Shaping a nanobody against Leptospira NosL

Our target is the accessory protein NosL from Leptospira: MWFKNFKLFLLFFTVVFYNCGEVKPETLSVGEMKCSHCSMSIVDMRFHTQLITYKGKRYHFDAIECSDQFTKQNQIKAKQIWMTNYLNTNEFLSKEKAIVVQSKKIRSPMGGGFAAFKNHEDAFPFQN

Our starting binder is a nanobody: QLQLQESGPGLVKPSETLSLTCTVSGGSIGGTFNYWGWIRQPPGKGLEWIGDILPSGSANYNPSLENRVTISVDTSKNQFSLKLSSVTAADTAVYYCARQPGLSVDPLDFDVRGQGTLVTVSS

Co-folded model of the target and the binder:
């Protein structure tokens, strides 16, 4: 009686889980929420930024730098950060994919001039 | 390649203001999402974060120093500065300017740093 050696073909099934455990961004209506850092109403959605913690708590911000300062001041580790595409407010960009620039050409709510873009080509007109 | 260089007096009298400038070359302070910071290392001790500043002028300070520290940025000169008032011998340290990427979770997470400059507080 031959034992069929089941080869390690079952180990060959590698399921690549892209974005497994990714928490989806939420769309806000204008003025629906206040920034968790500066307490201003979130009205210019081109700068809307949201942060999700490993415990599932979601925070919303009126500017990119507000999210970063919030995490520093509160010692929060973010699981996910979503920034709005400056050129398309229906699109959210992950912090790993976004191109963030600072420009005097960008009139942002906090005056910092920080905005996120989908790619370098879209960002280029704002980089001097 | 990006380079940071500290400049300023190496000797400061007690009760006076320590003033340092960091000059950035090979890149720009303005235009990117980075924090521009100051750290120090007292003799025989670990690194201490002093504070940092965004190109917008928004600054963050170590709570233990915030009553004595001011950090400023001049993007047109590609420089940022440290002023530490009312110094004592305890402020003797090697001072470094440094860059920290935006969206970092650690105040000591710097990717580029200057050579450092020794500042001695002594009569």
């Amino acid at each position: 009686m031959w034992f069929k050696n089941f080869k390690l073909f079952l180990l060959f099934f590698t399921v690549v889980f892209y974005n497994c455990g990714e928490v989806k961004p939420e769309t806000l209506s204008v003025g629906e929420m206040k920034c968790s850092h500066c307490s201003m109403s979130i009205v210019d959605m081109r700068f809307h930024t949201q942060l999700i913690t490993y415990k599932g708590k979601r925070y919303h911000f009126d500017a990119i730098e507000c999210s970063d300062q919030f995490t520093k001041q509160n010692q929060i580790k973010a699981k996910q950060i979503w920034m709005t595409n400056y050129l398309n407010t229906n699109e959210f960009l992950s912090k790993e994919k976004a191109i963030v620039v600072q420009s005097k050409k960008i009139r942002s709510p906090m005056g910092g001039g920080f905005a996120a873009f989908k790619n370098h080509e879209d960002a280029f007109p704002f980089q001097n | 390649q990006l380079q940071l260089q500290e400049s300023g007096p190496g000797l400061v009298k007690p009760s006076e203001t320590l003033s340092l400038t960091c000059t950035v070359s090979g890149g720009s302070i303005g235009g990117t999402f980075n924090y521009w910071g100051w750290i120090r290392q007292p003799p025989g001790k670990g690194l201490e974060w002093i504070g940092d500043i965004l190109p917008s002028g928004s600054a963050n300070y170590n709570p233990s120093l915030e009553n004595r520290v001011t950090i400023s940025v001049d993007t047109s000169k590609n420089q940022f500065s440290l002023k530490l008032s009312s110094v004592t011998a305890a402020d003797t340290a090697v001072y470094y300017c440094a860059r920290q990427p935006g969206l970092s979770v650690d105040p000591l997470d710097f990717d580029v740093r200057g050579q450092g400059t020794l500042v001695t507080v002594s009569s």

The site centers on a NosL helix carrying Ile64, Asp68 and Lys72, beside strands carrying Ile81, Met83, Val100 and Phe114. All three of the nanobody's binding loops, the CDRs, reach it. Every structure and outcome here is computed, not measured. Numbering is sequential along each chain, not by antibody convention, and each mutant is built on the best design so far, the template.

We begin with S104R in CDR3, where serine grazes the target's Asp68. Given this swap, the mutant is expected to roughly equal the template in binding. Arginine only brushes NosL's Asp68 and Lys72, so its charge apparently finds little to do.

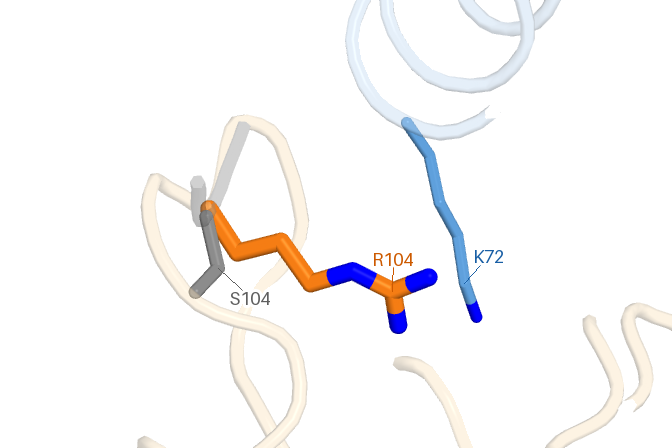
S104R beside target Lys72, with the old side chain gray, the new one orange and the target's residues blue. Here and below, any dashes link polar atoms that lie close in one sampled model; the description keeps to bonds found in a majority of the models.

Next door is L103W. The leucine rests on NosL's Met83 and Lys95, and its backbone hydrogen-bonds to Asp68. The predicted consequence is greatly strengthened binding. Tryptophan keeps those contacts, adds packing against the target's Ile64, Ser67, Asp68, Thr71 and Ile81, and hydrogen-bonds to Ser67. Its broad ring probably fills the space between helix and strand while offering a donor that leucine's side chain lacks. This becomes the template.

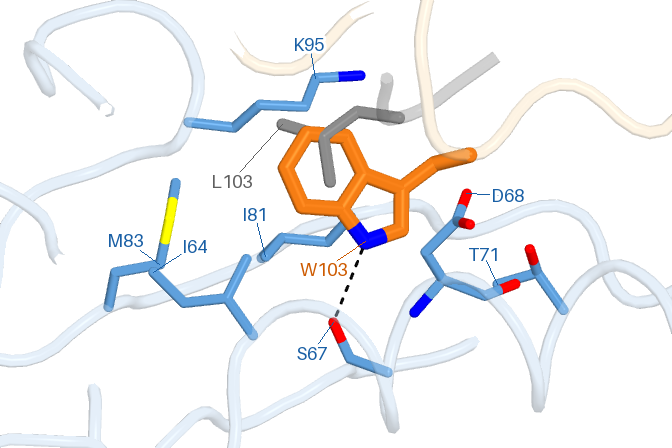
L103W among target Ile64, Ser67, Asp68, Thr71, Ile81, Met83 and Lys95.

Now take S56G+G57F+W103F+V105I. In CDR2, Ser56 lies against NosL's Gly112 and Phe114, while Gly57 has no steady partner. In CDR3, Trp103 fills its pocket and Val105 meets target Thr71 and Gln75. In terms of predicted binding, this set is a long step backward. Phe57 finds NosL's Glu65, Gly112 and Phe114, and Ile105 its Thr71, Ile76 and Lys77, but Gly56 lets go, and Phe103 loses target Ile64, Ser67 and Thr71. The smaller ring is a plausible cause, though no swap is isolated.

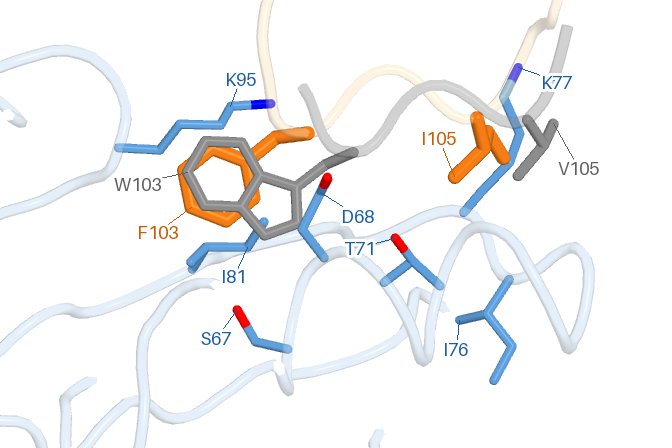
W103F and V105I with target Ser67, Asp68, Thr71, Ile76, Lys77, Ile81 and Lys95.

We return to S104R, now beside the tryptophan, where the serine has a backbone hydrogen bond with NosL's Lys72. Put simply, the swap is predicted to make this binder stick far less tightly. That bond survives, but the binder's Pro55 and Ser56 come off target Phe114. The local contacts don't explain the drop, but notice that a swap tolerated in one template can be costly in another.

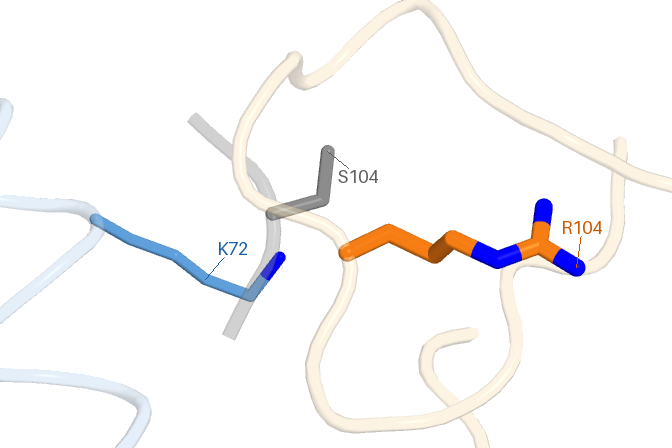
S104R with target Lys72.

In CDR1 we try F33Y. The phenylalanine sits among NosL's Ile64, Glu65, Asp68, Val100 and Phe114. This change sharply decreases the binder's computed affinity. Tyrosine keeps those neighbors and even hydrogen-bonds to Asp68, while the binder's Gly30 loses its backbone bond to target Gln102. Perhaps burying a hydroxyl in this largely greasy spot costs more than the new bond repays.

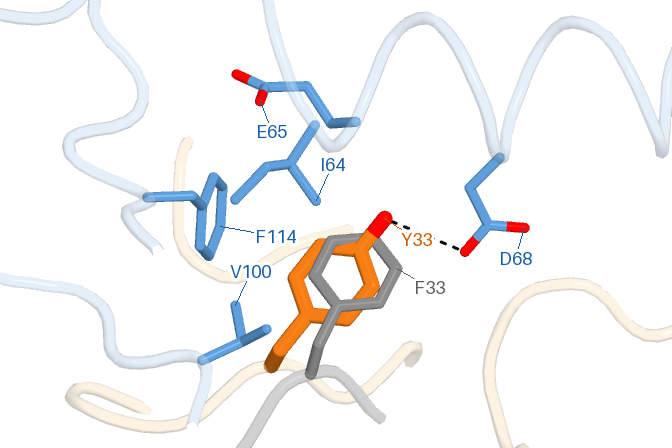
F33Y among target Ile64, Glu65, Asp68, Val100 and Phe114.

N60T changes a CDR2 asparagine with no lasting contact to NosL. Modelled binding strength seems much lower than for the template. Threonine finds no partner either, while the binder's Gly30 loses its bond to target Gln102 and its Pro55 leaves target Phe114. The effect may be indirect, through the loop's shape.

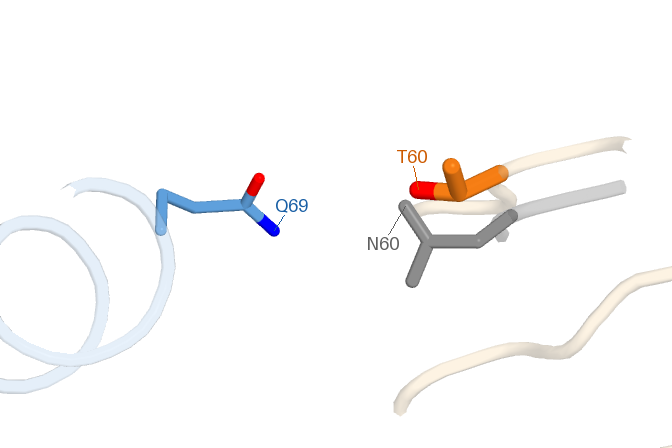
N60T near target Gln69.

F33I replaces the ring lying between NosL's helix and its Val100 and Phe114. Given this swap, the mutant is expected to fall far short of the template in binding. Isoleucine misses Val100, and the binder's Leu54 and Pro55 both lose target Phe114. A short, branched side chain likely cannot span this patch.

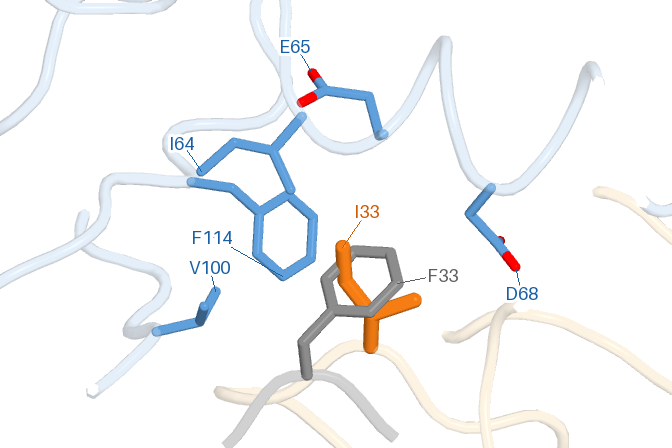
F33I among target Ile64, Glu65, Asp68, Val100 and Phe114.

With S104P we revisit the serine that shares a backbone bond with NosL's Lys72. The computed consequence is severely weakened binding. The complex cannot be modelled reliably, so there are no new contacts to read. Proline restricts the backbone and may distort the loop that presents the binder's Trp103.

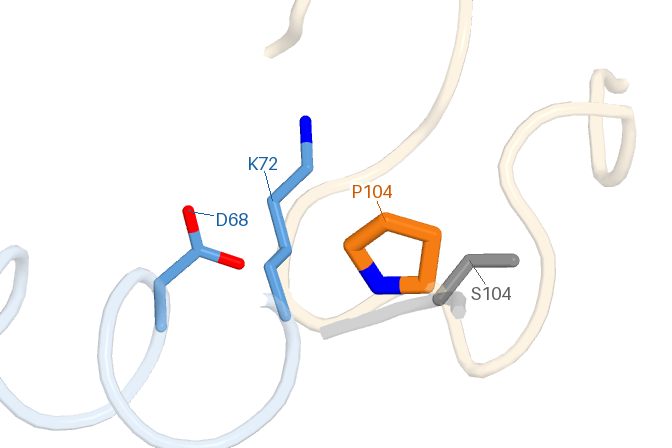
S104P with target Asp68 and Lys72.

Consider G31S+F33L+S56L+W103F. The binder's Gly31 skims NosL's Val100, Val101 and Gln127, its Phe33 and Ser56 share target Phe114, and its Trp103 bonds to target Ser67. For modelled binding, the combination is a major setback. No dependable arrangement emerges. Shrinking both aromatic anchors could be responsible, but we cannot separate the swaps.

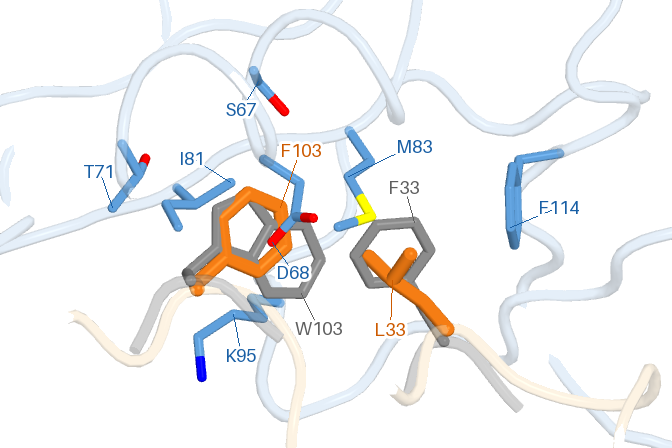
W103F and F33L with target Ser67, Asp68, Thr71, Ile81, Met83, Lys95 and Phe114.

P55L alters a CDR2 proline resting on NosL's Gln102 and Phe114. Simply put, the binder is predicted to stick more tightly. Leucine packs only against Gln102, and CDR1 trades a backbone bond from Gly30 to target Gln102 for one from Gly31 to target Val100. The benefit may come from how the loops settle, since the side chain gains no partner. We carry this forward as the template.

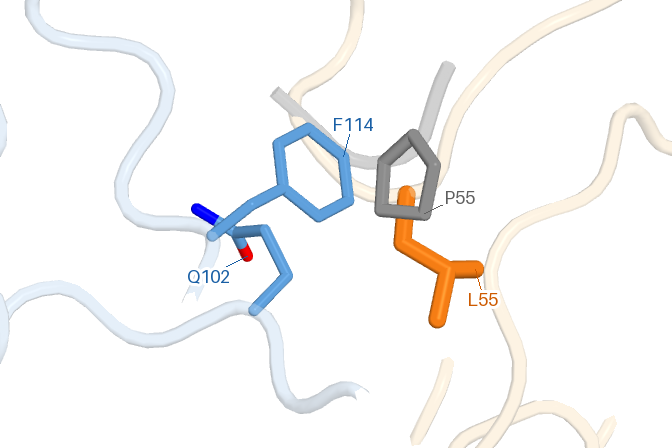
P55L with target Gln102 and Phe114.

S56G removes a side chain that now touches NosL's Gln102, Gly112 and Phe114. The change greatly decreases predicted affinity. Glycine only grazes Gln102 and Gly112, and the binder's Trp103 slips off target Thr71. Serine probably supplies both a close fit and some backbone restraint.

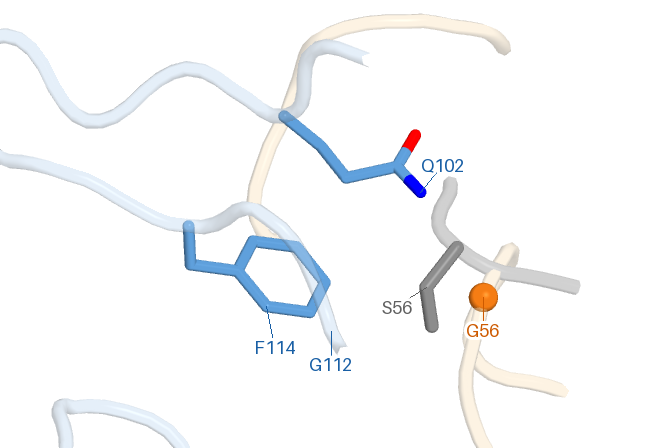
S56G with target Gln102, Gly112 and Phe114.

In CDR3, V105P replaces a valine leaning on NosL's Gln75. Computed binding strength seems about level with the template. Proline leans on the same residue, suggesting that either compact, nonpolar side chain serves. The template keeps its valine.

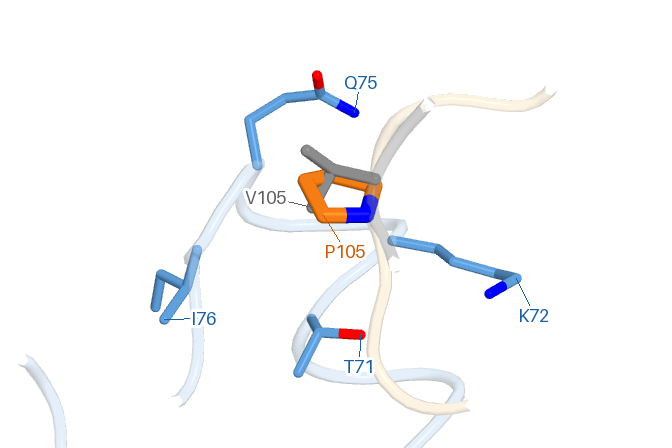
V105P with target Thr71, Lys72, Gln75 and Ile76.

F33R puts a charge where phenylalanine meets NosL's acidic Glu65 and Asp68 and its nonpolar Ile64, Val100 and Phe114. This mutant is expected to bind far more weakly than the template. Its placement on the target is uncertain. Presumably the nearby acids cannot compensate for pushing a charge against hydrophobic surface.

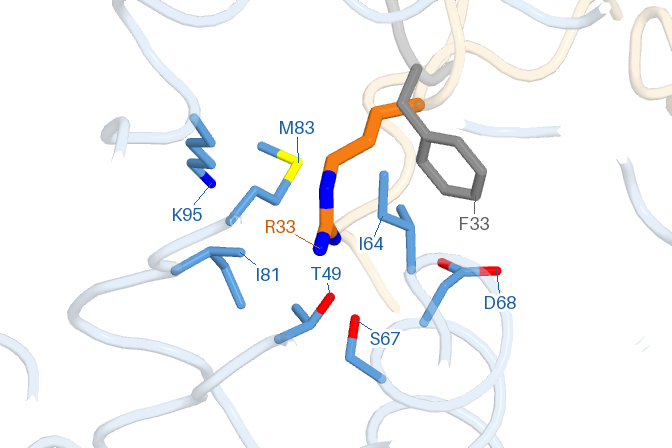
F33R laid onto the earlier design's pose, with target Thr49, Ile64, Ser67, Asp68, Ile81, Met83 and Lys95.

F33M offers the same patch a flexible, nonpolar chain in place of the ring. The predicted consequence is much weaker binding. Like isoleucine, methionine misses NosL's Val100. The binder's Gly31 also loses its bond there, and its Leu55 and Ser56 leave target Gln102. Being hydrophobic, it appears, is not enough without the shape to match.

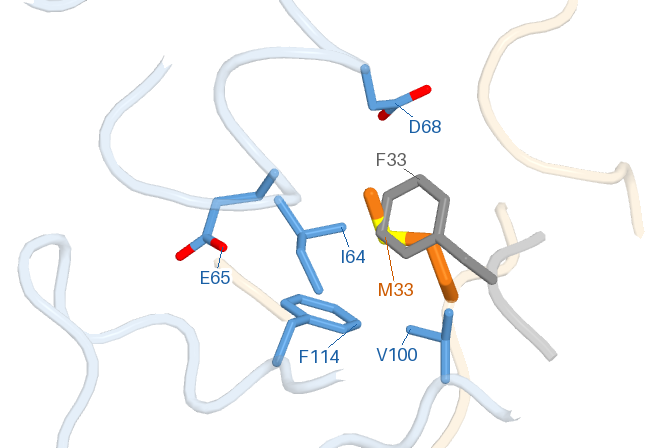
F33M among target Ile64, Glu65, Asp68, Val100 and Phe114.

S104D places an acid at the serine linked to NosL's Lys72. In terms of expected binding, it is neither a real gain nor a loss. Aspartate keeps the backbone bond and adds no salt bridge, which may be why little changes. Serine stays.

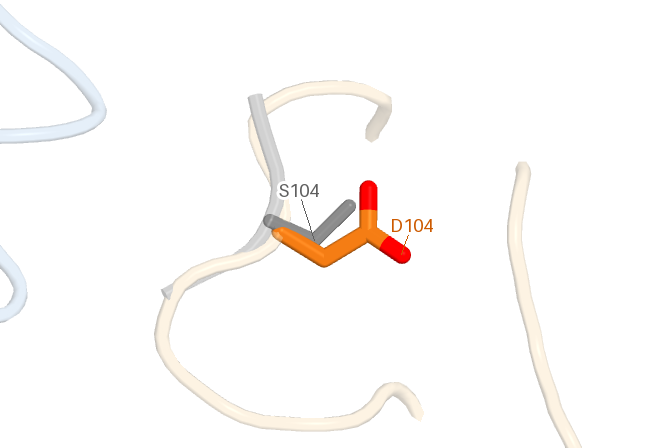
S104D, with no target residue close enough to be drawn.

Now comes Y35H+L55P+G102P+V105P. In CDR1, Tyr35 hydrogen-bonds to NosL's Asp68 and Gln69 and lies against its Asp68 and Lys72. The binder's Leu55 touches target Gln102, its Gly102 skims target Asp68, and its Val105 meets target Gln75. Put simply, these swaps make the modelled binder stick more tightly.

His35 keeps the tyrosine's contacts except with target Gln69, which the binder's Asn60 picks up. Pro105 spreads across NosL's Gln75, Ile76 and Lys77, Pro55 and Pro102 make only glancing contact, and the binder's Gly31 bonds to target Gln102 again. The prolines may steady CDR3, but no single swap earns the credit, and V105P alone changed little. The whole set enters the template.

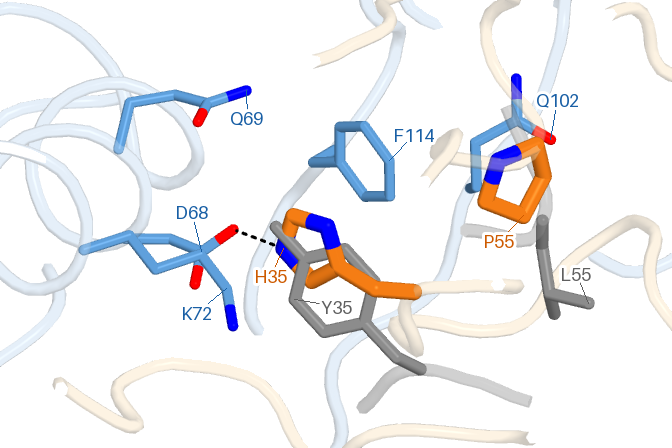
Y35H and L55P with target Asp68, Gln69, Lys72, Gln102 and Phe114.

In L54T+N60V+W103L+S104N, the outgoing residues engage, respectively, NosL's Phe114, its Gln69, the pocket around its Ser67, and its Lys72. Together these changes steeply decrease computed affinity. There is no trustworthy complex to inspect. Giving up the tryptophan is a likely contributor, given the earlier comparison with leucine, though the other swaps may matter too.

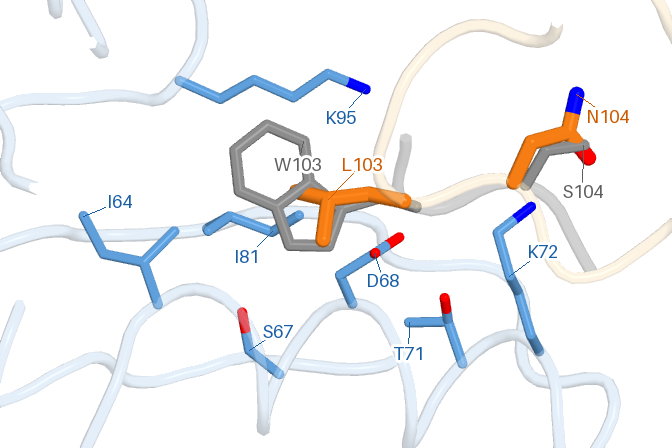
W103L and S104N laid onto the earlier design's pose, with target Ile64, Ser67, Asp68, Thr71, Lys72, Ile81 and Lys95.

F33L replaces a ring that now touches NosL's Ile64, Asp68, Val100 and Phe114. Predicted binding strength seems roughly level with the template. Leucine loses Ile64 but, unlike isoleucine and methionine, holds Val100. CDR2 also shifts off target Phe114, gaining contacts with NosL's Gln69 and Gln73. Reaching Val100 without a polar group may explain the tolerance, although the template has changed since those mutants. Phenylalanine stays.

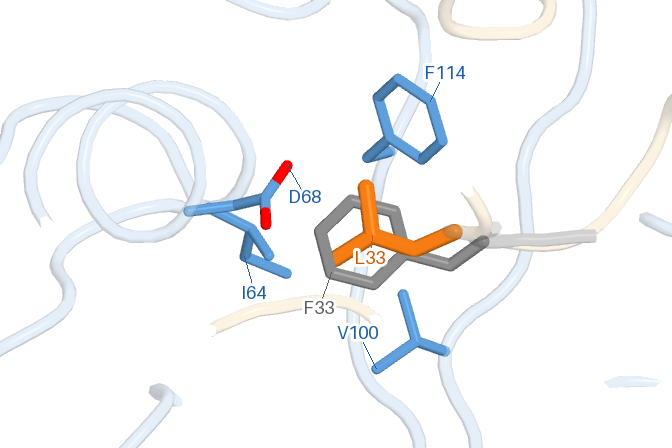
F33L with target Ile64, Asp68, Val100 and Phe114.

The best design overall carries Y35H+G102P+L103W+V105P, with position 55 back at its original proline, and is predicted to bind far better than the start. Here is its sequence: QLQLQESGPGLVKPSETLSLTCTVSGGSIGGTFNHWGWIRQPPGKGLEWIGDILPSGSANYNPSLENRVTISVDTSKNQFSLKLSSVTAADTAVYYCARQPPWSPDPLDFDVRGQGTLVTVSS

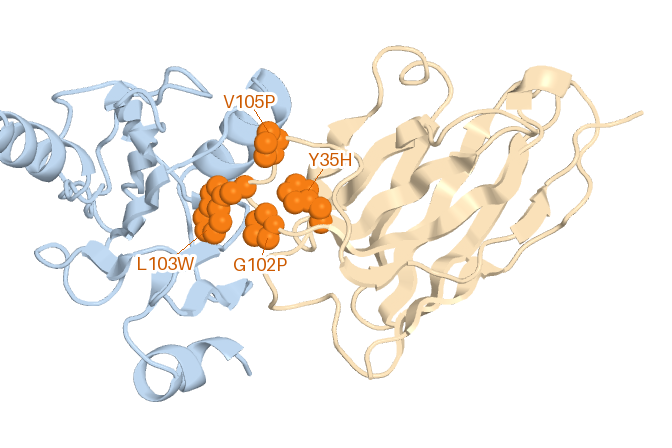
The final complex, with NosL pale blue, the nanobody pale orange and side chains that differ from the start as orange spheres.

So what does NosL want from a binder? Above all, the predictions favor tryptophan at binder position 103, bridging the target's helix and its Ile81 and Met83 while hydrogen-bonding to its Ser67. At binder position 33 they favor a nonpolar side chain that reaches target Val100 and Phe114: phenylalanine or, in the final setting, leucine.

Around these anchors, the favored binder offers His35 to target Asp68, Asn60 to target Gln69, and the Gly31 backbone to target Gln102. Its Leu54 and Ser56 cover target Phe114, and a compact nonpolar residue at 105 meets target Gln75. The predictions argue against tyrosine, arginine, isoleucine or methionine at binder position 33, glycine at 56, threonine at 60, a smaller residue at 103, and, once the tryptophan is in place, proline or arginine at 104.